A phenylalanine on a loop marks the site considered here on a PemK-like protein from Desulfitobacteriaceae. Prolines, tryptophans and arginines share the site, offering both flat nonpolar surfaces and charged groups. The binder is an antibody Fv, made of a heavy (VH) and a light (VL) variable domain.

Target sequence: MHWFSLGDVFYFDVGFDDIPEESKKRPAIIMIQEGEDLFILVSTTSVPPNDPPKYFDQFKIPIFNWRRSGFSKPSWGLGFKLIHVTRQELMGSVKKEDILGKIHITDFDILLSEIEHIHDN

Starting binder: VH: QVQLVQSGAEVKKPGSSVKVSCKASGYTFTNHFISWVRQAPGQGLEYLGIISPAFGVTNYNEKFKGRVTITADKSTSTAYMELSSLRSEDTAVYYCARIYVYKSGGYYSMDVWGQGTMVTVSS VL: DVVMTQSPLSLPVTLGQPASISCRSSQSLLDTDGNNWLYWFQQRPGQSPRRLIYKASNRASGVPDRFSGSGSGTDFTLKISRVEAEDVGVYYCMQDNTFPLTFGQGTKLEIK

Structure prediction before any mutation:
């Protein structure tokens, strides 16, 4: 049984507005933890910004040390949508084989800073 | 035609800062990365850092942490590298180079290089 | 950091003869899609570096076919089938599999 904490990277079923022709588990990252049991995730994609860029490409945040963070391809954090989950929801849906690793600290810091900027409170 | 044109040579005193510019043309500036590399006289190539101009997101070589700052100005398609607290061992040619990002989910490093900027640090 | 080690560091070659440069990385550069994140650059005297080979074995546009790259994982080779006078310069391998990007020490190719 995995004890989820900040920076964990794992496959998670994230409902984006793209076409979900098949089950769309994507790598997601725990970016914020509130207390023991509340988490905010960011989903990722291996699809870079479009050429020419489309509006939502401005929210694709590059993960430079993707290999050290458990990704199999160059990846971008999707900073547009924050996903709120509980520890119970993660434990019920994330299997051991879904665990990919932990985001490299320099990429975590960059991604957190950009998410805070995008979602200015 | 894709081109990176850098600012001219600089002579600096120890303890000061230098800011080198890299003007991109012939492509959509925000779709690709710009990396910075230096070469001390008679020595090899050394990575300083990278920027994604779309958001200004950077990654730095830890060796230069706290002394290097890389920025980009989307309106002029220009990247900048600033190195502070200069020492004599910072004397080098500084290059910018593009990292091309493909739609198919990959990128290929340093397909286009700037002409280089000589920075000399002397007392 | 991934350490890139080249050999030899100095390579005197007779015109028209082959040359071979080795590069070893401290970590595998092979990804799950079968790509090796390894590059070769040429720097002629007084010039900026120029990319010769990307992803270990693919020649960049405008690079003569006498240049070839091979290898996988941690061991890579650049070959020049027949050295010409314009091939004088320093050759670097580089990896972008992991940041920071790291270069080999360089191999200086000279004509005997």
């Amino acid at each position: 049984m995995h004890w989820f904490s900040l920076g964990d990277v794992f496959y998670f079923d994230v409902g984006f507005d793209d076409i979900p022709e098949e089950s769309k588990k994507r790598p997601a990252i725990i970016m914020i933890q509130e207390g023991e049991d509340l988490f905010i995730l960011v989903s990722t994609t291996s699809v870079p910004p479009n050429d020419p860029p489309k509006y939502f490409d401005q929210f694709k945040i590059p993960i430079f040390n993707w290999r050290r963070s458990g990704f199999s391809k160059p990846s971008w954090g999707l900073g547009f949508k924050l996903i709120h989950v509980t520890r119970q929801e993660l434990m019920g849906s994330v299997k051991k084989e879904d665990i990919l690793g932990k985001i490299h600290i320099t990429d975590f810091d960059i991604l957190l800073s950009e998410i805070e900027h995008i979602h200015d409170n | 035609q894709v081109q990176l044109v850098q600012s001219g040579a600089e002579v600096k005193k120890p303890g000061s800062s230098v800011k080198v510019s890299c003007k991109a043309s012939g492509y959509t500036f925000t779709n690709h990365f710009i990396s910075w590399v230096r070469q001390a006289p008679g020595q090899g190539l050394e990575y300083l850092g990278i920027i994604s101009p779309a958001f200004g997101v950077t990654n730095y070589n830890e060796k230069f942490k706290g002394r290097v700052t890389i920025t980009a100005d989307k309106s002029t398609s220009t990247a900048y590298m600033e190195l502070s607290s200069l020492r004599s061992e910072d004397t080098a040619v500084y290059y910018c180079a593009r990292i091309y990002v493909y739609k198919s989910g990959g990128y290929y490093s340093m397909d286009v290089w700037g002409q280089g900027t000589m920075v000399t640090v002397s007392s | 950091d991934v350490v890139m080690t080249q050999s030899p560091l100095s390579l005197p070659v007779t015109l028209g003869q082959p040359a071979s440069i080795s590069c070893r990385s401290s970590q595998s550069l092979l990804d799950t899609d079968g790509n090796n994140w390894l590059y070769w650059f040429q720097q002629r005297p007084g010039q900026s570096p120029r990319r010769l080979i990307y992803k270990a074995s693919n020649r960049a546009s405008g690079v003569p076919d006498r240049f070839s790259g091979s290898g996988s994982g941690t061991d890579f080779t650049l070959k020049i089938s027949r050295v010409e006078a314009e091939d004088v310069g320093v050759y670097y391998c580089m990896q972008d599999n992991t940041f920071p990007l790291t270069f080999g020490q360089g191999t200086k190719l000279e004509i005997k």

All structures and outcomes here come from computation, and none from experiment. Numbering is sequential along each chain, and residues without a VH or VL label belong to the target. Each candidate is built on the best design so far, called the template, and compared with it.

At the start, target Phe64 is surrounded by VH Phe33, VH Ile50, VH Asn59 and VL Phe99. VH also covers Pro62, Pro74 and Trp76, while VL meets Asn65, Trp66 and Arg68.

## Candidate 1: VH 55 and VH 59

Consider VH p.Phe55Asn with VH p.Asn59Val. Relative to the template, the predicted affinity is lowered.

Both positions lie in CDR-H2, where VH Phe55 rests against Gln58 and VH Asn59 against Phe64. The candidate trades a ring for an amide and an amide for a branched hydrocarbon. It cannot be placed reliably on the target, so its contacts are unknown and neither mutation can be blamed alone. The starting design remains the template.

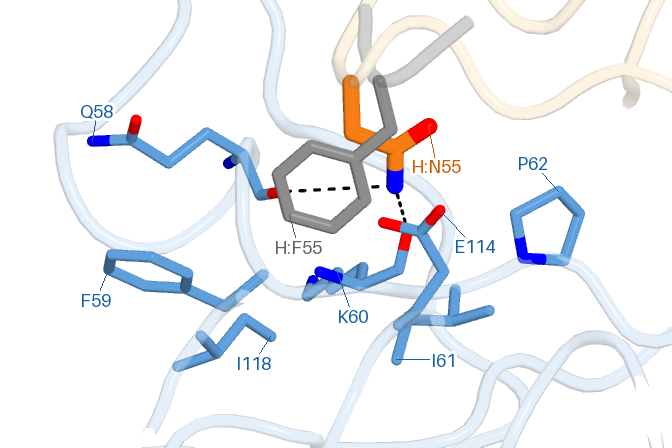
VH p.Phe55Asn near target Gln58, Pro62 and Glu114, with the old side chain in gray, the new one in orange and target residues in blue. These views use one predicted model apiece and draw its polar contacts as dashes; the discussion ignores those that don't recur across predictions.

## Candidate 2: VL 33

If VL p.Asp33Asn goes ahead, the template is predicted to be outperformed by a wide margin.

The aspartate in CDR-L1 has no lasting contact with the target, whereas the asparagine hydrogen-bonds to the backbone of Ser72. The two are similar in size, but an amide can donate a hydrogen bond and a carboxylate cannot. That ability, perhaps with the removal of a charge that is costly to bury, plausibly explains the gain. The mutation is carried forward.

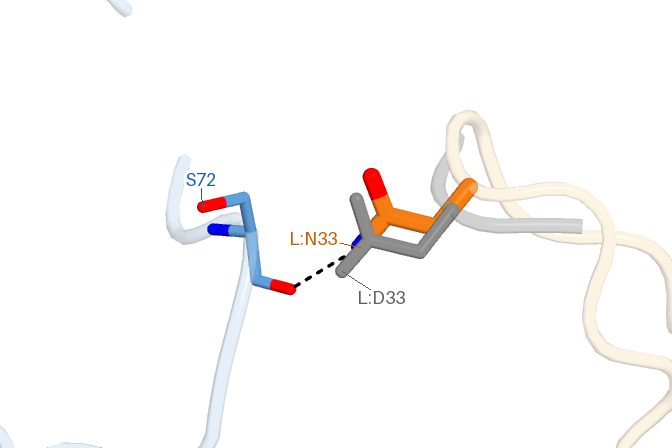
VL p.Asp33Asn beside target Ser72, with the old binder laid onto the new pose.

## Candidate 3: VL 37 and VL 98

The candidate with VL p.Trp37Arg and VL p.Thr98Phe is weighed against the template, and its predicted binding is judged far worse.

In the template, VL Trp37 of CDR-L1 lies against Trp66 and Arg67, and VL Thr98 of CDR-L3 hydrogen-bonds to Arg68. No dependable complex emerges for the candidate. A positive charge beside the target's arginines could be responsible, as could a bulky ring in place of a hydroxyl. Neither mutation is kept.

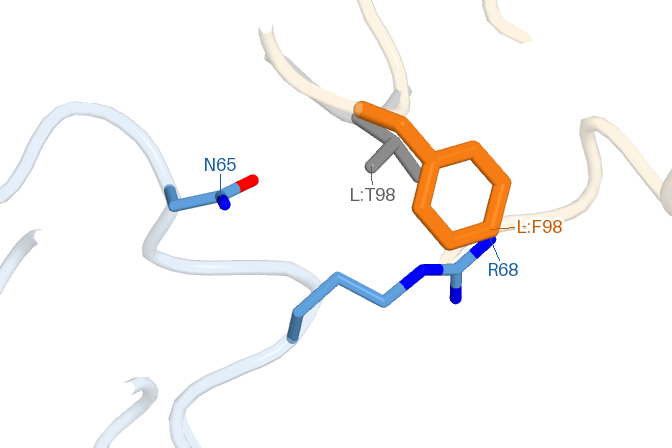
VL p.Thr98Phe near target Asn65 and Arg68, with the candidate laid onto the template's pose.

## Candidate 4: VH 31 and VL 31

Against the target, VH p.Asn31His with VL p.Asp31Tyr makes for a worse predicted binder.

In CDR-H1, the asparagine's hydrogen bond to the Asn50 backbone gives way to a histidine that touches Pro48 and bonds to the Pro49 backbone. In CDR-L1, the aspartate only grazes Trp66, while the tyrosine lies against Arg67 and Phe71 and bonds to their backbones. However, the bonds from VL Asn33 to Ser72 and from the VL Ser28 backbone to Arg68 disappear. The new contacts may be displacing more valuable ones, and the template stays.

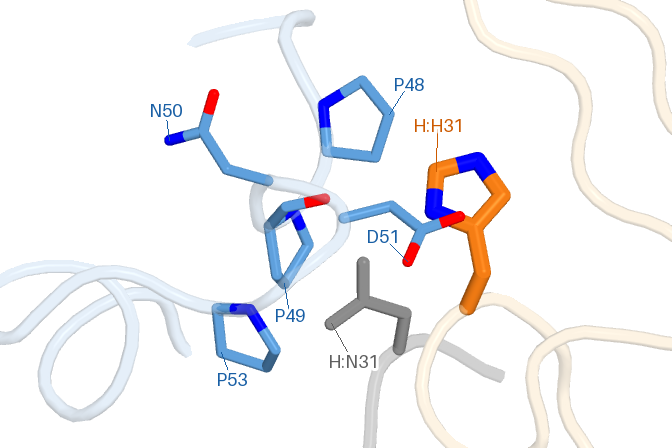
VH p.Asn31His beside target Pro48, Pro49 and Asn50.

## Candidate 5: VH 52 and VH 59

Introduce VH p.Ser52Val and VH p.Asn59Ile, and what you get is a steep decline in predicted binding.

These CDR-H2 positions meet Pro62 and Phe64, respectively. Nonpolar replacements might seem suited to such partners, yet the candidate finds no convincing bound position. Valine and isoleucine branch close to the backbone and may crowd the interface, though their effects cannot be separated. Both are discarded.

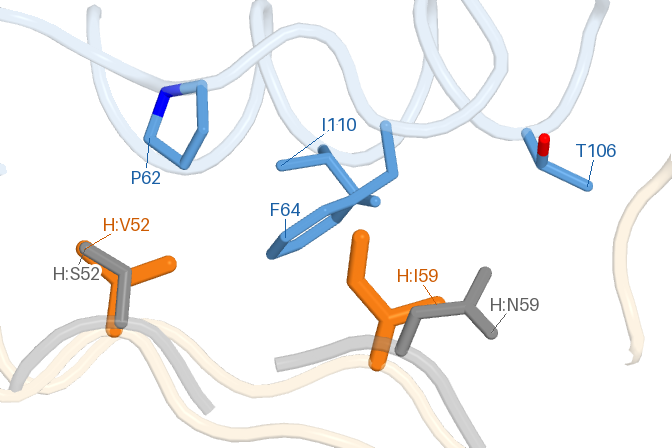
VH p.Ser52Val and VH p.Asn59Ile near target Pro62 and Phe64, with the candidate laid onto the template's pose.

## Candidate 6: VH 31

Consider VH p.Asn31Arg. Relative to the template, the computed affinity is lowered.

The arginine lies along Pro48 and Asp51, and VL Gln27 gains a hydrogen bond to Arg68, but the asparagine's bond to the Asn50 backbone is gone. No salt bridge to Asp51 appears, a reminder that nearby opposite charges need not pair. This target loop may prefer a short polar partner, and VH Asn31 stays.

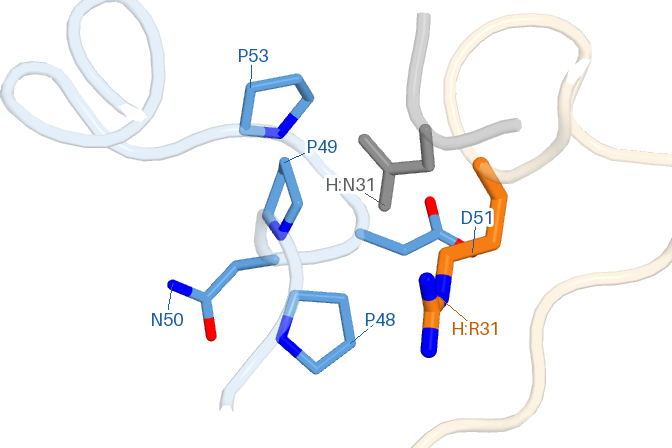
VH p.Asn31Arg beside target Pro48, Asn50 and Asp51.

## Candidate 7: VH 55

If VH p.Phe55Thr goes ahead, the template is expected to be outperformed as a binder.

In the current template the phenylalanine only brushes Gln58, whereas the threonine settles against it. A small polar side chain probably suits this glutamine better than a poorly engaged ring, and the gain comes despite loss of the VL Ser28 backbone bond to Arg68. Asparagine is also small and polar, but the second mutation in candidate 1 obscures its effect. VH Thr55 joins the template.

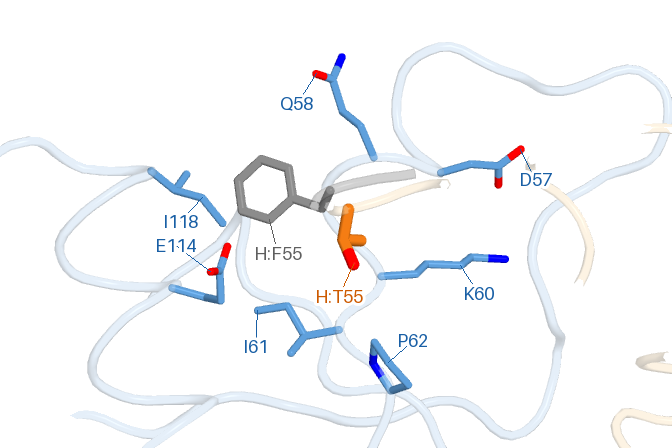
VH p.Phe55Thr near target Asp57, Gln58 and Lys60.

## Candidate 8: VL 99

The VL p.Phe99Met candidate is weighed against the template, and its modelled binding is judged worse.

Like the phenylalanine, methionine at this CDR-L3 position touches Phe64 and Asn65 and hydrogen-bonds to Asn65 through its backbone. VH Val57 even gains contact with Phe64. The contacts do not explain the decline, and the mutation is dropped.

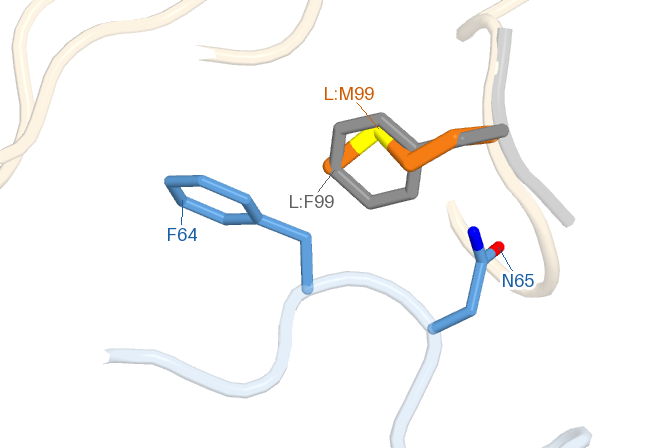
VL p.Phe99Met beside target Phe64 and Asn65.

## Candidate 9: VH 33 and VH 57

Against the target, VH p.Phe33Tyr with VH p.Val57Gly makes for a much worse predicted binder.

VH Phe33 in CDR-H1 covers Pro62 and Phe64, while VH Val57 in CDR-H2 meets Ile61, Pro62 and Glu114. The candidate's placement is too uncertain to show contacts. The tyrosine might force a hydroxyl into a nonpolar patch, and the glycine might leave a gap or loosen its loop. The template is unchanged.

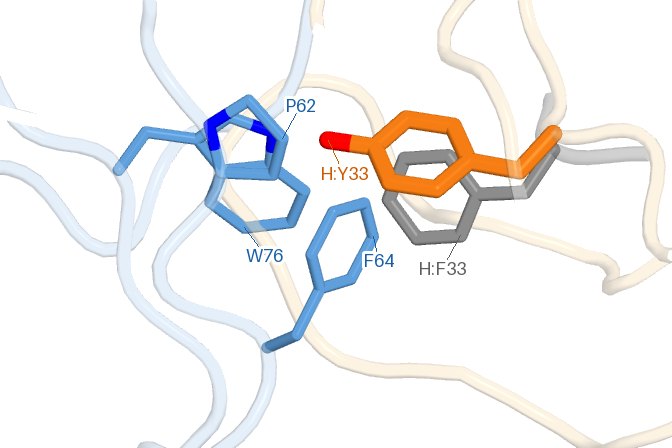
VH p.Phe33Tyr near target Pro62, Phe64 and Trp76, with the candidate laid onto the template's pose.

## Candidate 10: VH 31

Introduce VH p.Asn31Tyr, and what you get is a decline in predicted binding.

The asparagine in this template touches Asp51, whereas the tyrosine spreads across Pro48, Pro49, Asn50 and Asp51. Contacts also form elsewhere, including VH Thr28 with Asp51 and VH Ala54 with Pro49. Broader contact is evidently not enough. Histidine, arginine and tyrosine are all larger than asparagine, which suggests that bulk is unwelcome here. VH Asn31 is retained.

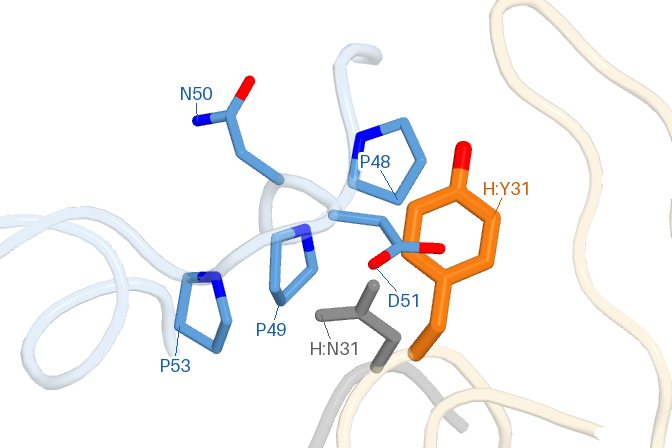
VH p.Asn31Tyr beside target Pro48, Pro49, Asn50 and Asp51.

## Candidate 11: VL 96

Consider VL p.Asp96Ser. Relative to the template, the predicted affinity is lowered.

This CDR-L3 aspartate holds Arg67 through a salt bridge and a backbone hydrogen bond, while the serine makes no persistent contact. VH contacts shift too, with VH Tyr102 gaining a bond to the Pro49 backbone and VH Thr55 leaving Gln58. Loss of the charge pair is the likeliest cause, and the aspartate stays.

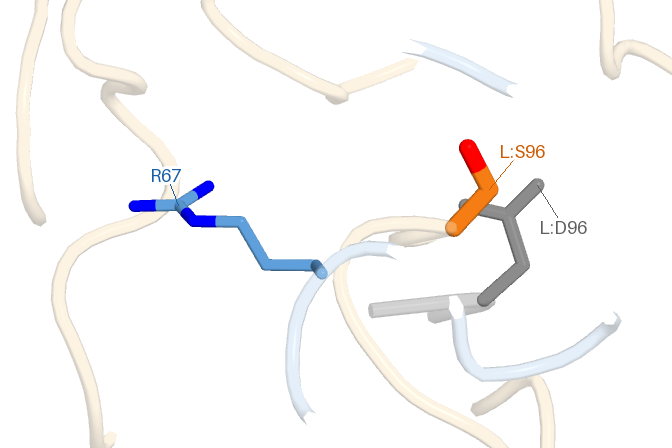
VL p.Asp96Ser beside target Arg67.

## Candidate 12: VH 107

If VH p.Tyr107Ser goes ahead, the template is expected to remain the better binder.

The CDR-H3 tyrosine rests on Pro74 and Trp76, whereas the serine only skims Arg67 and Pro74. Aromatic rings fit well against proline and tryptophan, and serine is probably too short to replace that surface. New contacts from VH Thr28 and VH Val57 do not appear to compensate, so the tyrosine is kept.

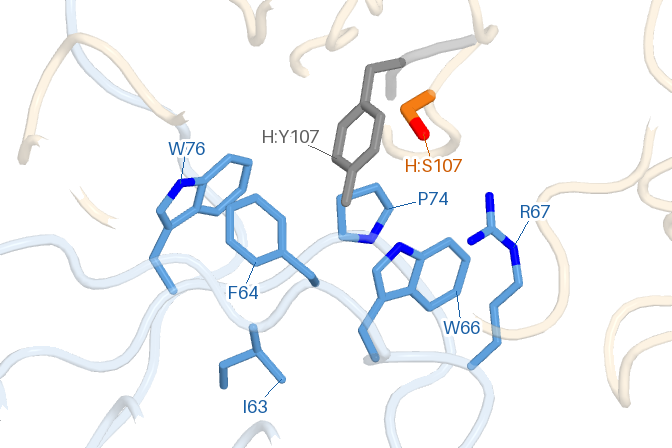
VH p.Tyr107Ser near target Arg67, Pro74 and Trp76.

## Candidate 13: VL 99

The VL p.Phe99Ile candidate is weighed against the template, and its computed binding is judged worse.

The isoleucine still touches Phe64 and Asn65, but the backbone hydrogen bond to Asn65 is lost. That may contribute, although methionine keeps the bond and also falls short. Being nonpolar does not seem sufficient at this position, and the template stands.

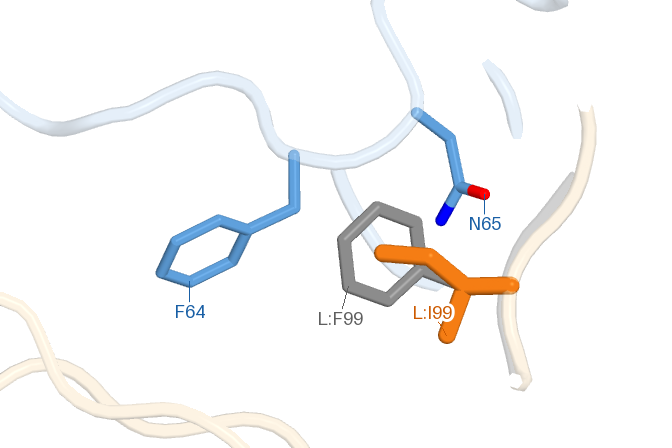
VL p.Phe99Ile beside target Phe64 and Asn65.

## Candidate 14: VH 102 and VL 99

Against the target, VH p.Tyr102Thr with VL p.Phe99Thr makes for a better predicted binder.

VH position 102, in CDR-H3, hardly reaches Pro48 with either side chain. VL Thr99 gives up Phe64 but keeps the backbone bond to Asn65 and adds a further hydrogen bond to it, one that the nonpolar side chains cannot offer. Among other shifts, VH Phe33 gains Trp76 and VL Thr98 loses its bond to Arg68. The polar match with Asn65 is a plausible cause, but neither mutation is tested alone. Both are carried forward.

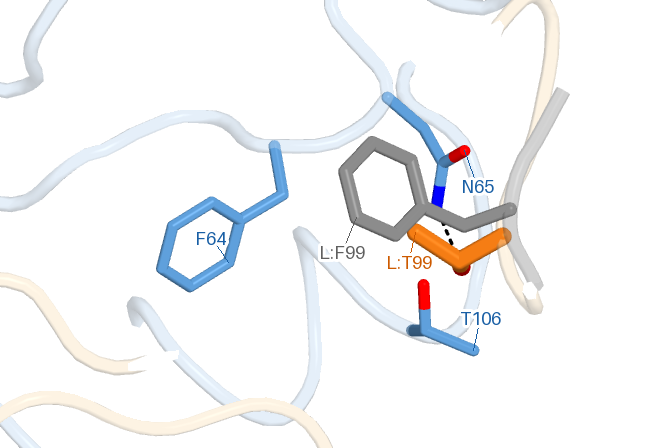
VL p.Phe99Thr near target Phe64, Asn65 and Thr106.

## Candidate 15: VH 107 and VL 33

Introduce VH p.Tyr107Lys and VL p.Asn33Asp, and what you get is a large decline in predicted binding.

In the template, VH Tyr107 lies against Trp66, Arg67 and Pro74, and VL Asn33 bonds to the Ser72 backbone. The candidate yields no trustworthy complex. The lysine removes a ring and may be repelled by Arg67, while the aspartate undoes candidate 2. Either could contribute, and neither is kept.

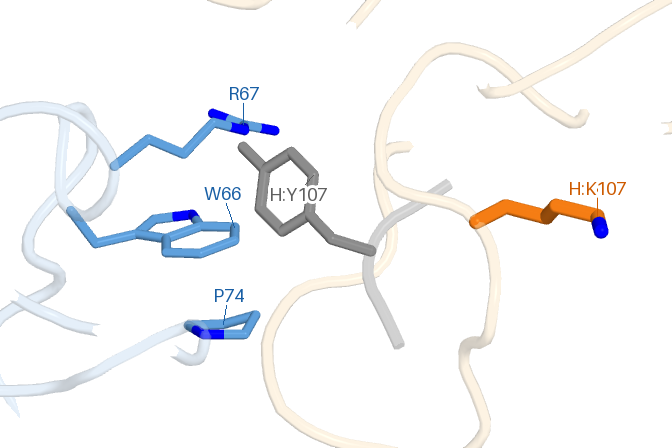
VH p.Tyr107Lys near target Trp66, Arg67 and Pro74, with the candidate laid onto the template's pose.

## What the predictions favor

Candidate 14 ranks highest and is predicted to bind far better than the start, with a confidently modelled interface. It carries VH p.Phe55Thr, VH p.Tyr102Thr, VL p.Asp33Asn and VL p.Phe99Thr.

Final binder: VH: QVQLVQSGAEVKKPGSSVKVSCKASGYTFTNHFISWVRQAPGQGLEYLGIISPATGVTNYNEKFKGRVTITADKSTSTAYMELSSLRSEDTAVYYCARIYVTKSGGYYSMDVWGQGTMVTVSS VL: DVVMTQSPLSLPVTLGQPASISCRSSQSLLDTNGNNWLYWFQQRPGQSPRRLIYKASNRASGVPDRFSGSGSGTDFTLKISRVEAEDVGVYYCMQDNTTPLTFGQGTKLEIK

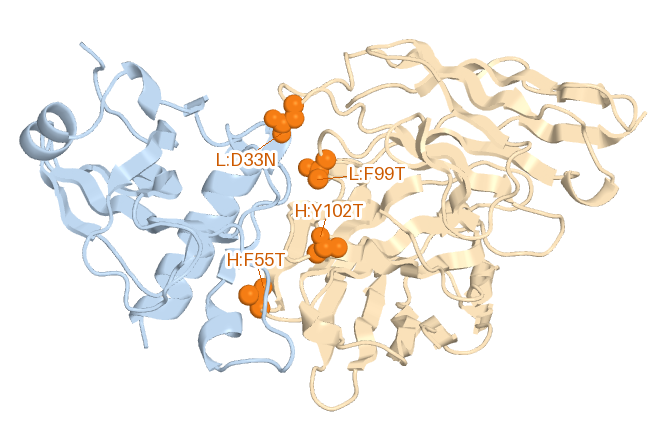
The final complex, with the target in pale blue, the binder in pale orange and side chains that differ from the start as orange spheres.

The predictions favor aromatic cover for the target's rings: VH Phe33 on Pro62, Phe64 and Trp76, VH Tyr107 on Trp66 and Pro74, and VL Trp37 on Trp66. Of these, only VH Tyr107 is tested by a single mutation. Around this core they favor compact polar side chains, namely an amide at VL 33 for the Ser72 backbone, a carboxylate at VL 96 for Arg67, threonine at VH 55 for Gln58, and asparagine at VH 31 for the Asp51 loop. Threonine at VL 99, facing Asn65, is favored together with threonine at VH 102.

They disfavor bulk at VH 31, methionine or isoleucine at VL 99, and serine at VL 96 or VH 107. Paired mutations also warn, less specifically, against positive charges near Arg67 and branched nonpolar residues at VH 52 and VH 59. On this target, a well-matched side chain is predicted to serve better than one that simply touches more surface.